# Mutating a minibinder against V-type ATP synthase subunit E

The target is subunit E of the V-type ATP synthase from Desulfuromonas, possibly just one domain of it.

Target sequence: MEALRRQGEEKTRAVREQAEAEEQKARGEALERLDRLEAEFRERRGRALDEQSGALLGEAAAKMRRVRLEAEHALAERLWSLARDALPRLRGDGYPAAFAGLVGELHPLEWQTVRVNPADRDLAAGHFPGAEIGTDPGIVGGLEAVAPGGKVRVCSTWEKRLERAWDELLPGLFREIRRELEDDDAAAKS

Starting binder, 64 residues: MSEEEQAKKIKEFIRALAKEIAEELFGDPGSPKARIYYRVFLRFLRKLFARIAGRPIEKLLEEE

In silico complex, binder last:
Amino acid sequence: MEALRRQGEEKTRAVREQAEAEEQKARGEALERLDRLEAEFRERRGRALDEQSGALLGEAAAKMRRVRLEAEHALAERLWSLARDALPRLRGDGYPAAFAGLVGELHPLEWQTVRVNPADRDLAAGHFPGAEIGTDPGIVGGLEAVAPGGKVRVCSTWEKRLERAWDELLPGLFREIRRELEDDDAAAKS
Amino acid sequence: MSEEEQAKKIKEFIRALAKEIAEELFGDPGSPKARIYYRVFLRFLRKLFARIAGRPIEKLLEEE
């Protein structure tokens, strides 16, 4: 009688212990799945934030490029104004020699008409004795010449020479500024 | 006036102009950036005004 009762109690305990073990295993597996899901969610959120940060940095870089280009344009416009407005200051004791240099660049034609600053009329007449000398107060320095028949025209005014030189030289100006600034930054860091 | 003396006066004019421009644009000519811009403007304006000047003055302005 006692042996059967004890055997029954042992079987009941064994079934309960097995059920508890299976429940603990299922709970453990569920917790592991939850942990993996949480890690995947954090990683996806991290990638989304990194992509958003990259887009914001790209937008900021584009804005900075626009601001730089606008500043360079404003600088170039001001530099042009100052250089052009300074042209009259080149007129001094050496101007007759500068004028002669410009005449020497012309092809050796019998120039029919020559236009110069009103103050340069006599100077031009000396260099072009056979030409009709006209004046234009808009010419700060140099000359404009037209060959017989009007088909060959040369503009060698200071204003036109400045314009041509400007177009040639300006593209290099900002590259040179950036290079000098980069070299200065490198020296400061070393 | 000799061509060399004329070129020298033009170089002095260009130096003064580069200084005026740098002072106008940056205020403090003693700052490191203002000195960089002054140097670059000086070289640029020298090339620019050499093209405005006729020969032989252009050659003299381009010689260092």

The target's site is largely helical, with a hydrophobic surface that includes L75, L79, L90, W158, W166, L169 and L173. Charged residues such as R78, R89, E176 and E180 accompany it, along with a loop from R91 to G94.

The binder meets this site mainly through its first two helices. Structures and outcomes alike reflect a model's predictions, and none comes from an experiment. Each mutant of the binder is built on and compared with the template, the best design so far.

## 1. L17->V, E24->D, R51->W

Predicted effect of these mutations: strongly unfavorable for binding. In helix 1, the shorter V17 loses target A86, while D24 keeps the salt bridge to target R78. In helix 2, W51 cannot pair with the charge of target E168. Either loss may matter.

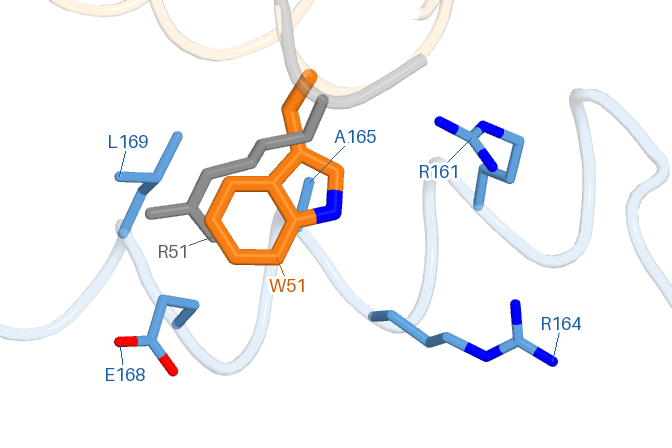
R51->W near target R161, A165 and E168, with the old side chain gray, the new one orange and target residues blue. Here and below, any dashes link polar atoms that lie close in one sampled model; a bond that most other predictions lack is treated as absent in the text.

## 2. E24->Q, F44->Y, L48->V

Where these mutations are made, predicted affinity is preserved. Q24 replaces the salt bridge to target R78 with a hydrogen bond, and Y44 keeps the phenylalanine's hydrophobic neighbors. V48 retains only target W166, with no evident net cost.

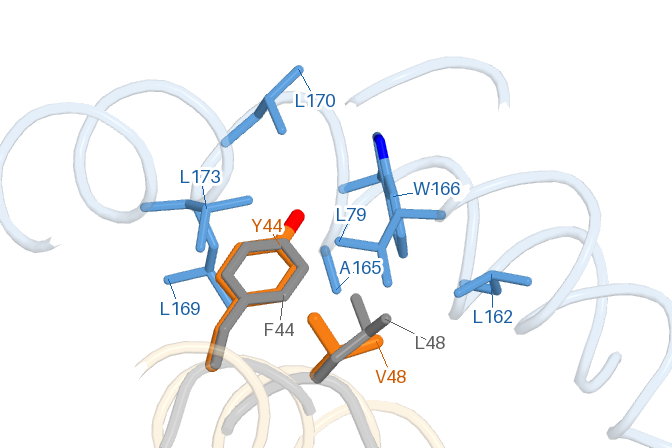
F44->Y and L48->V beside target W166, L169 and L173.

## 3. K9->R

Judged against the template, K9->R confers no change in predicted binding. The helix 1 lysine has no lasting contact, and arginine only grazes the target's R91 to D93 loop.

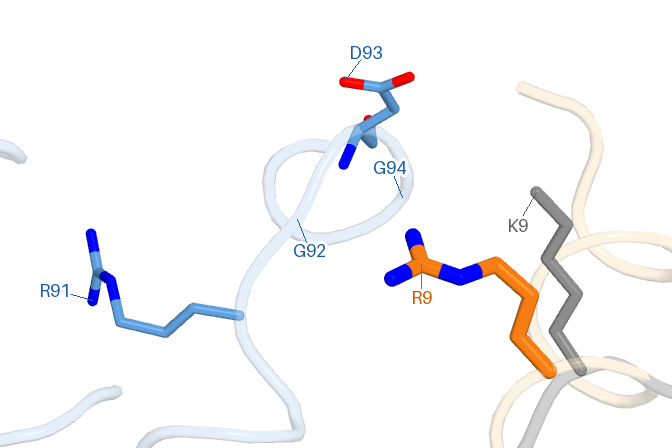
K9->R beside target R91, G92 and D93.

## 4. I21->L, F49->P, R55->K

Predicted effect: neutral for binding. L21 adds target L75 and R78 to its neighbors, P49 still meets target L90, and K55 gives up only faint contacts. Binder L48 loses target A165 and W166, perhaps offsetting the gains.

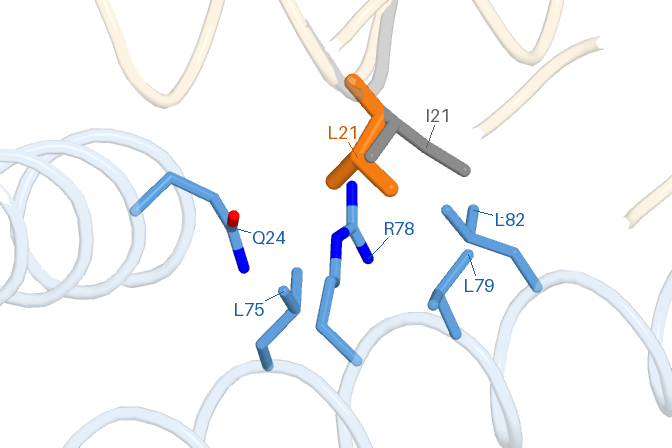
I21->L near target L75, R78, L79 and L82, with the old binder overlaid on the new pose.

## 5. L25->F, R39->K, I52->Y

With these mutations, modelled affinity slips. F25 adds target R78, and K39 keeps the bridge to target E180. Y52 leaves target L87 and L162 and loses the backbone hydrogen bond to R161, suggesting that the ring fits poorly here.

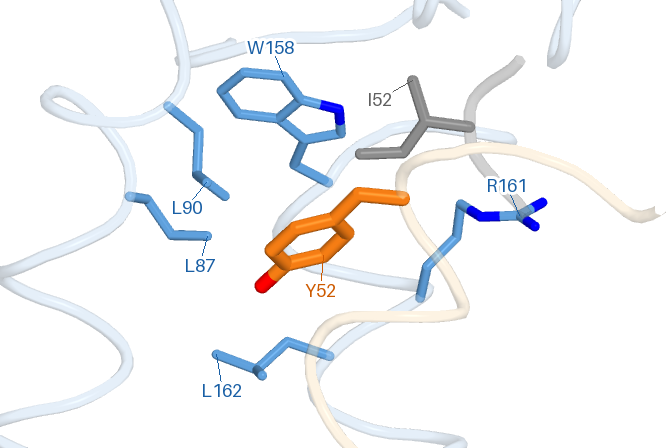
I52->Y among target L87, L90, W158, R161 and L162.

## 6. E24->R, F44->Y, F49->M

Against the template, this set confers greatly diminished predicted binding, and the pose shifts. R24 loses the bridge to target R78, now a like charge. Y44 leaves target W166 to hydrogen-bond with the backbone of G172 and L173, while M49 adds target A83. The charge reversal is a plausible but unisolated cause.

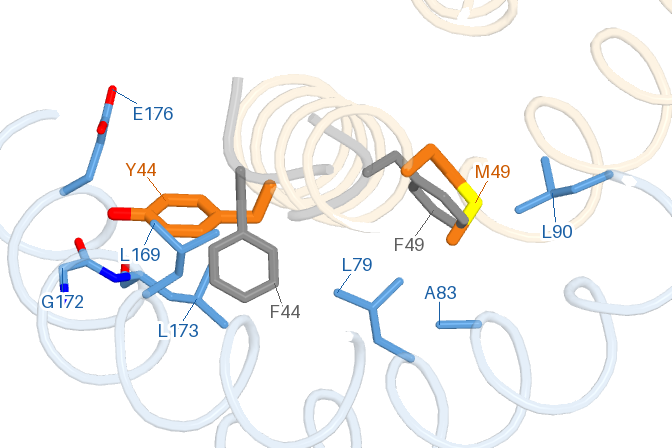
F44->Y and F49->M with target A83, L90, G172 and L173.

## 7. F41->W, F44->M, R55->N

Computed effect: unfavorable for binding. W41 trades target L173 for L79 and I177, M44 loses target L79 and L170, and N55 has no stable partner. The two helix 2 phenylalanines may fit this leucine-rich patch better.

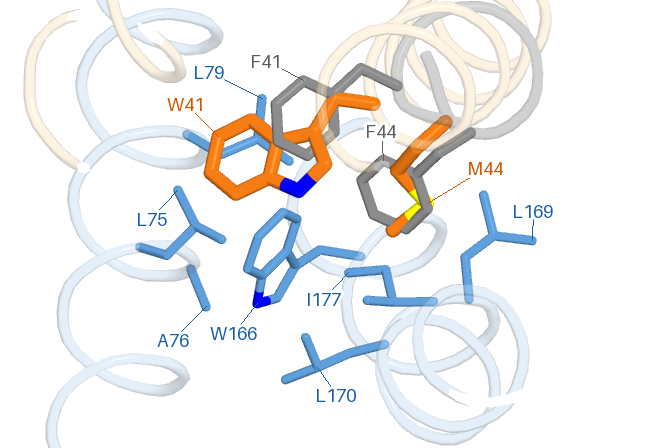
F41->W and F44->M with target L75, L79, W166 and I177.

## 8. L45->Y

Where L45->Y is made, predicted affinity climbs. The helix 2 leucine only brushes target L79, whereas tyrosine rests against it and hydrogen-bonds to its backbone. Binder I21 and F41 also gain packing. The longer, hydroxyl-tipped side chain appears to bridge a gap. This mutant becomes the template.

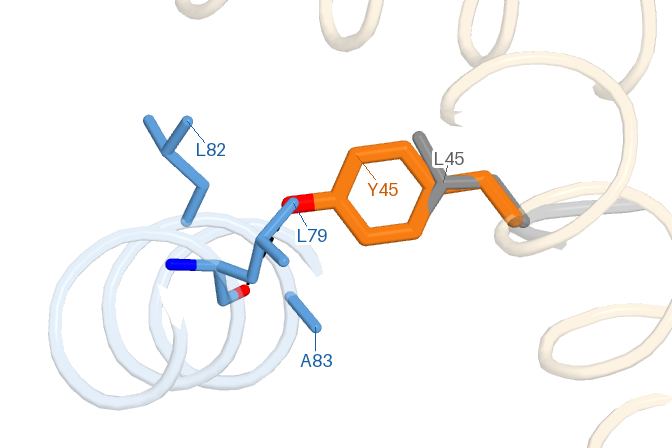
L45->Y beside target L79, L82 and A83.

## 9. G54->N

Judged against the template, G54->N confers diminished predicted binding. Asparagine gains contact with target A98, but binder Q6 loses its hydrogen bond to the backbone of target L90. The loop after helix 2 may need glycine's flexibility.

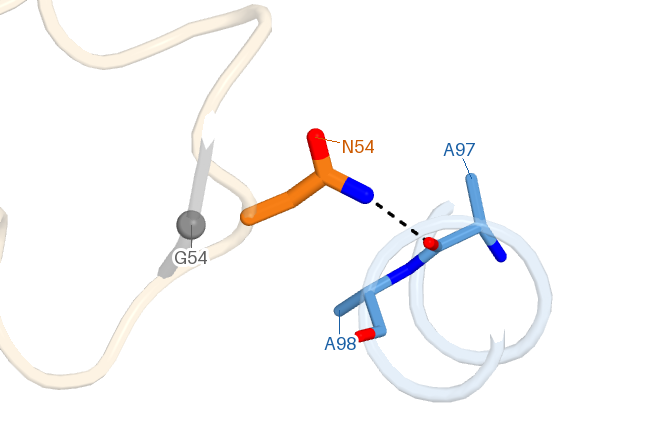
G54->N near target A97 and A98, with the old binder overlaid on the new pose.

## 10. Q6->Y, K9->R, I57->F

Predicted effect: favorable for binding. Y6 keeps the hydrogen bond to target L90 and adds packing against L90 and A98. R9 bonds to the backbone of target R89 and R91, and F57 in helix 3 covers target A97 as well as A98. K9->R alone is neutral in mutant 3, so the rings may contribute more or help position the arginine. All three carry forward.

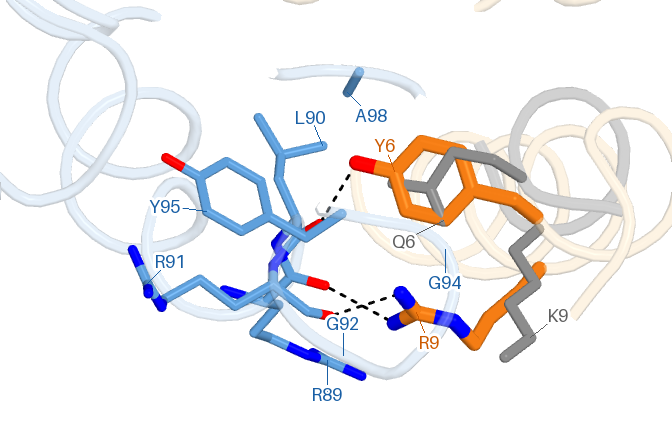
Q6->Y and K9->R with target R89, L90, R91 and A98.

## 11. K47->R

Where K47->R is made, predicted affinity drops sharply. Arginine keeps target L169 and adds a salt bridge to E176. Across the interface, however, binder Y6 loses packing against target L90 and A98, and binder R9 loses its bond to target R89. The new bridge may draw the binder away from more valuable contacts.

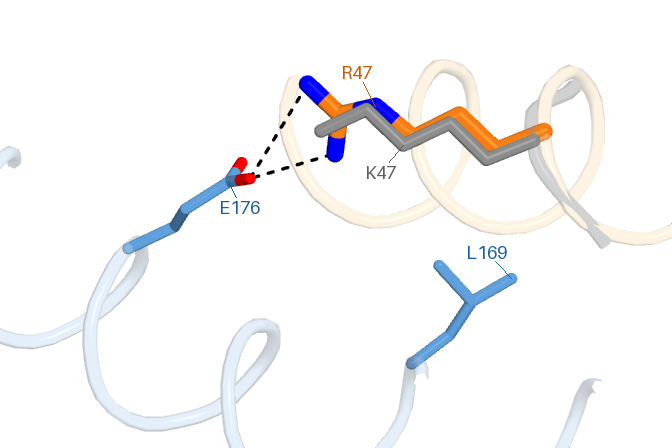
K47->R beside target L169 and E176.

## 12. I21->K, E24->R, F41->N

Against the template, these mutations confer weaker modelled binding, with a shifted pose. K21 retains only target L75, R24 loses target R78, and N41 merely skims the surface. Polar side chains probably suit the target's leucines poorly.

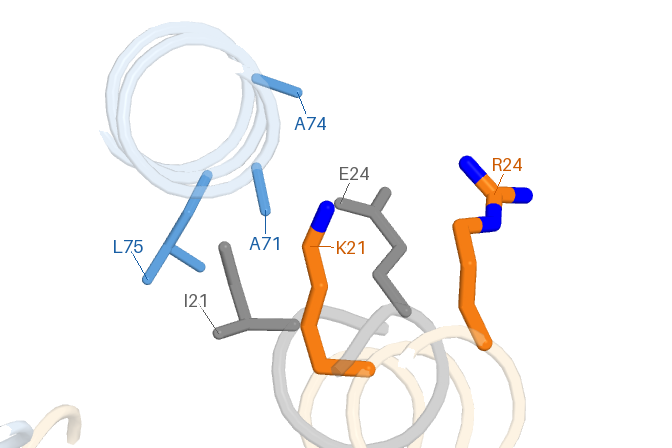
I21->K and E24->R near target A71, A74 and L75, with the old binder overlaid on the new pose.

## 13. V40->A, F41->L, P56->A

Computed effect: neutral for binding. A40 retains target E176 and I177, L41 trades target L75 for L173, and A56 loosens from target G101. Smaller nonpolar residues seem tolerated here, even as the salt bridges to target E180 disappear.

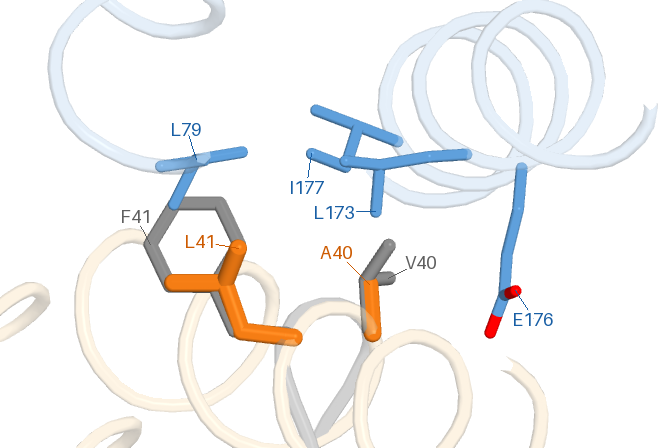
V40->A and F41->L near target L79, L173, E176 and I177, with the old binder overlaid on the new pose.

## 14. F13->I, I21->V, A53->L

With these mutations, predicted affinity climbs. I13 keeps only target R89, and V21 keeps target L79 and L82. At the end of helix 2, L53 reaches target W158, while binder R9 gains a bond to the backbone of target D93. Leucine against tryptophan is a plausible gain, though its share is not isolated. All three enter the template.

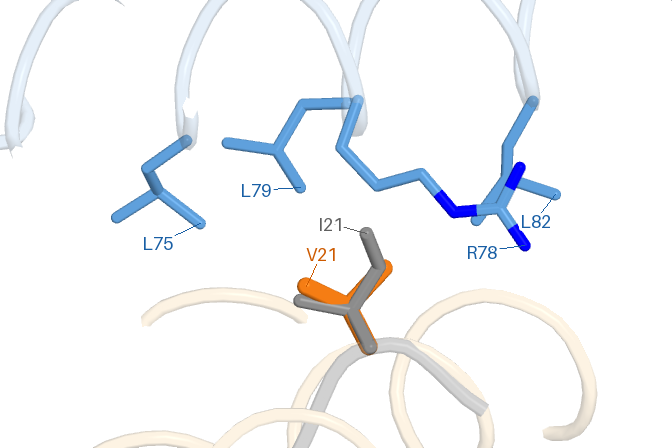
I21->V beside target L75, R78, L79 and L82.

## 15. V40->I, F44->Y, R51->N

Judged against the template, this set confers diminished predicted binding. I40 retains only target E176, Y44 leaves target W166 for hydrogen bonds around G172, and N51 loses the bridge to target E168. Binder R9 also loses its hydrogen bonds. The new polar contacts apparently fail to compensate.

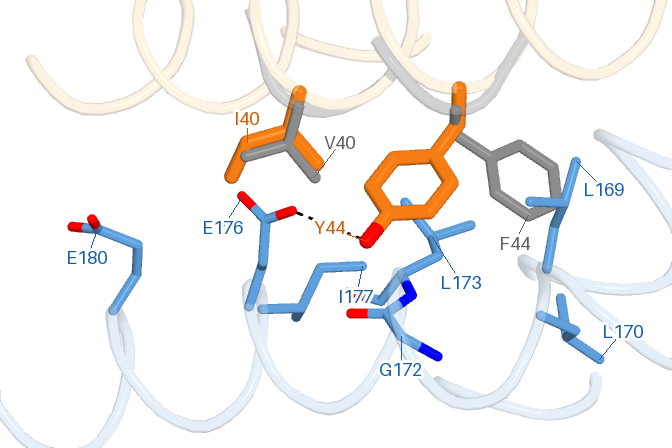
F44->Y and V40->I with target G172, L173, E176 and I177.

## 16. I13->L, E24->D, I52->M

Predicted effect: neutral for binding. L13 adds target L90, and D24 still pairs with target R78. M52 preserves the isoleucine's contacts, including target L87 and L162, which suggests that a flexible nonpolar chain fits this pocket.

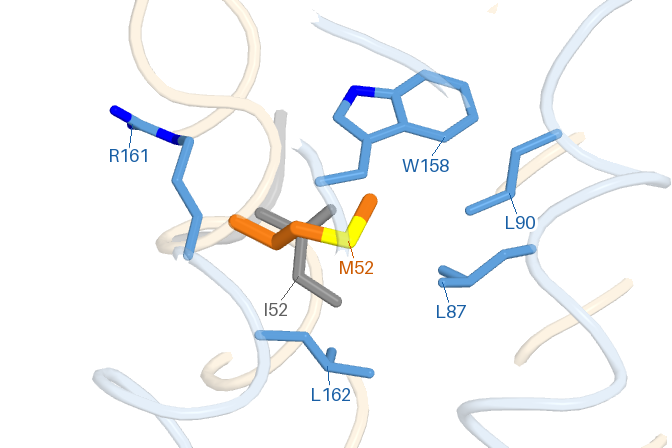
I52->M among target L87, W158, R161 and L162, with the old binder overlaid on the new pose.

## 17. E20->W, I36->N, F44->R

Where these mutations are made, modelled affinity slips. W20 exchanges a bridge to target R78 for contact with L82, and N36 loses target L181 and D184. R44 leaves target W166 and pairs with E176, probably a poor exchange for aromatic packing.

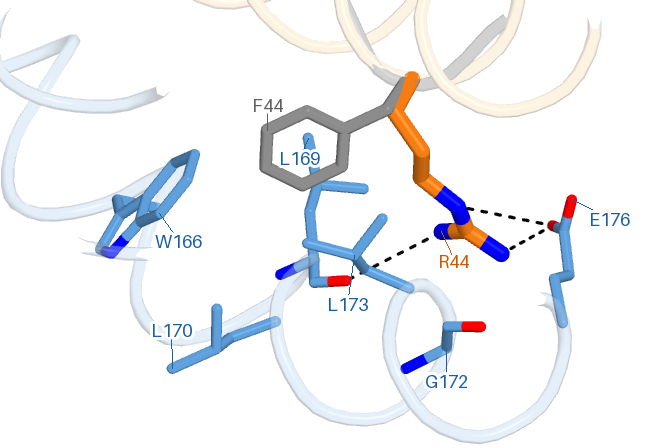
F44->R with target W166, L169, G172 and E176.

## 18. Y6->Q, I13->F, Y45->L

Against the template, these reversions confer diminished predicted binding. F13 regains target A86 and L90, but Q6 keeps only target G94, L45 loses its hold on target L79, and binder R9 loses its hydrogen bonds. This is consistent with the tyrosines contributing.

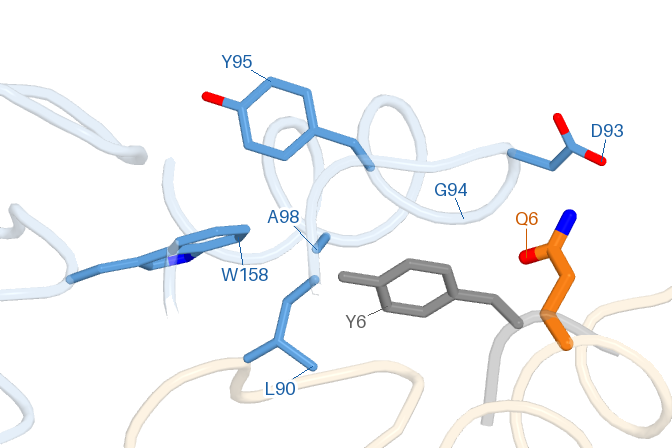
Y6->Q beside target L90, G94 and A98.

## The final design

Mutant 14 is the best overall, with a confidently modelled interface and far better predicted binding than the start. It carries Q6->Y, K9->R, F13->I, I21->V, L45->Y, A53->L and I57->F.

Final sequence: MSEEEYAKRIKEIIRALAKEVAEELFGDPGSPKARIYYRVFLRFYRKLFARILGRPFEKLLEEE

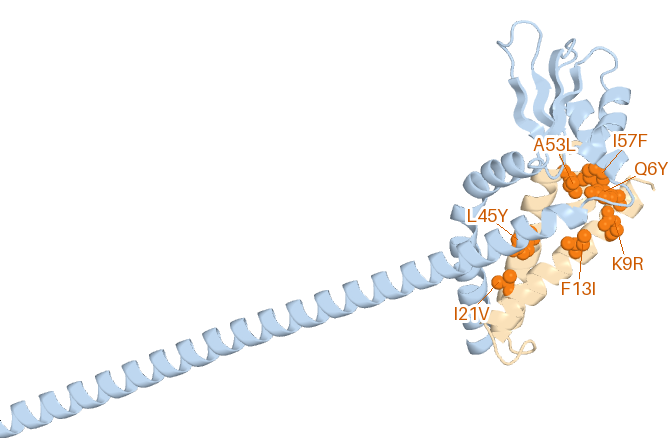
The final complex, with the target pale blue, the binder pale orange and side chains that differ from the start as orange spheres.

## What this target wants from a binder

The predictions favor a hydrophobic face on helix 2: F44 and L48 against target W166 and L169, isoleucine or methionine at 52 against target L87 and L162, and L53 against target W158. Tyrosine at 45, which both packs against and hydrogen-bonds to target L79, is the one gain shown in isolation.

Around the target's loop, they favor aromatic rings at binder positions 6 and 57, with R9 bonding to the backbone. Position 21 is best kept nonpolar. Acidic residues at 20 and 24 complement target R78, though glutamine at 24 is tolerated, and binder R51 complements target E168.

The predictions disfavor K47->R and G54->N individually. From combined mutations, they also argue against arginine at 24, tyrosine at 52, replacing R51, polar residues at 21 and 41, and side chains at 44 that abandon target W166 for polar partners.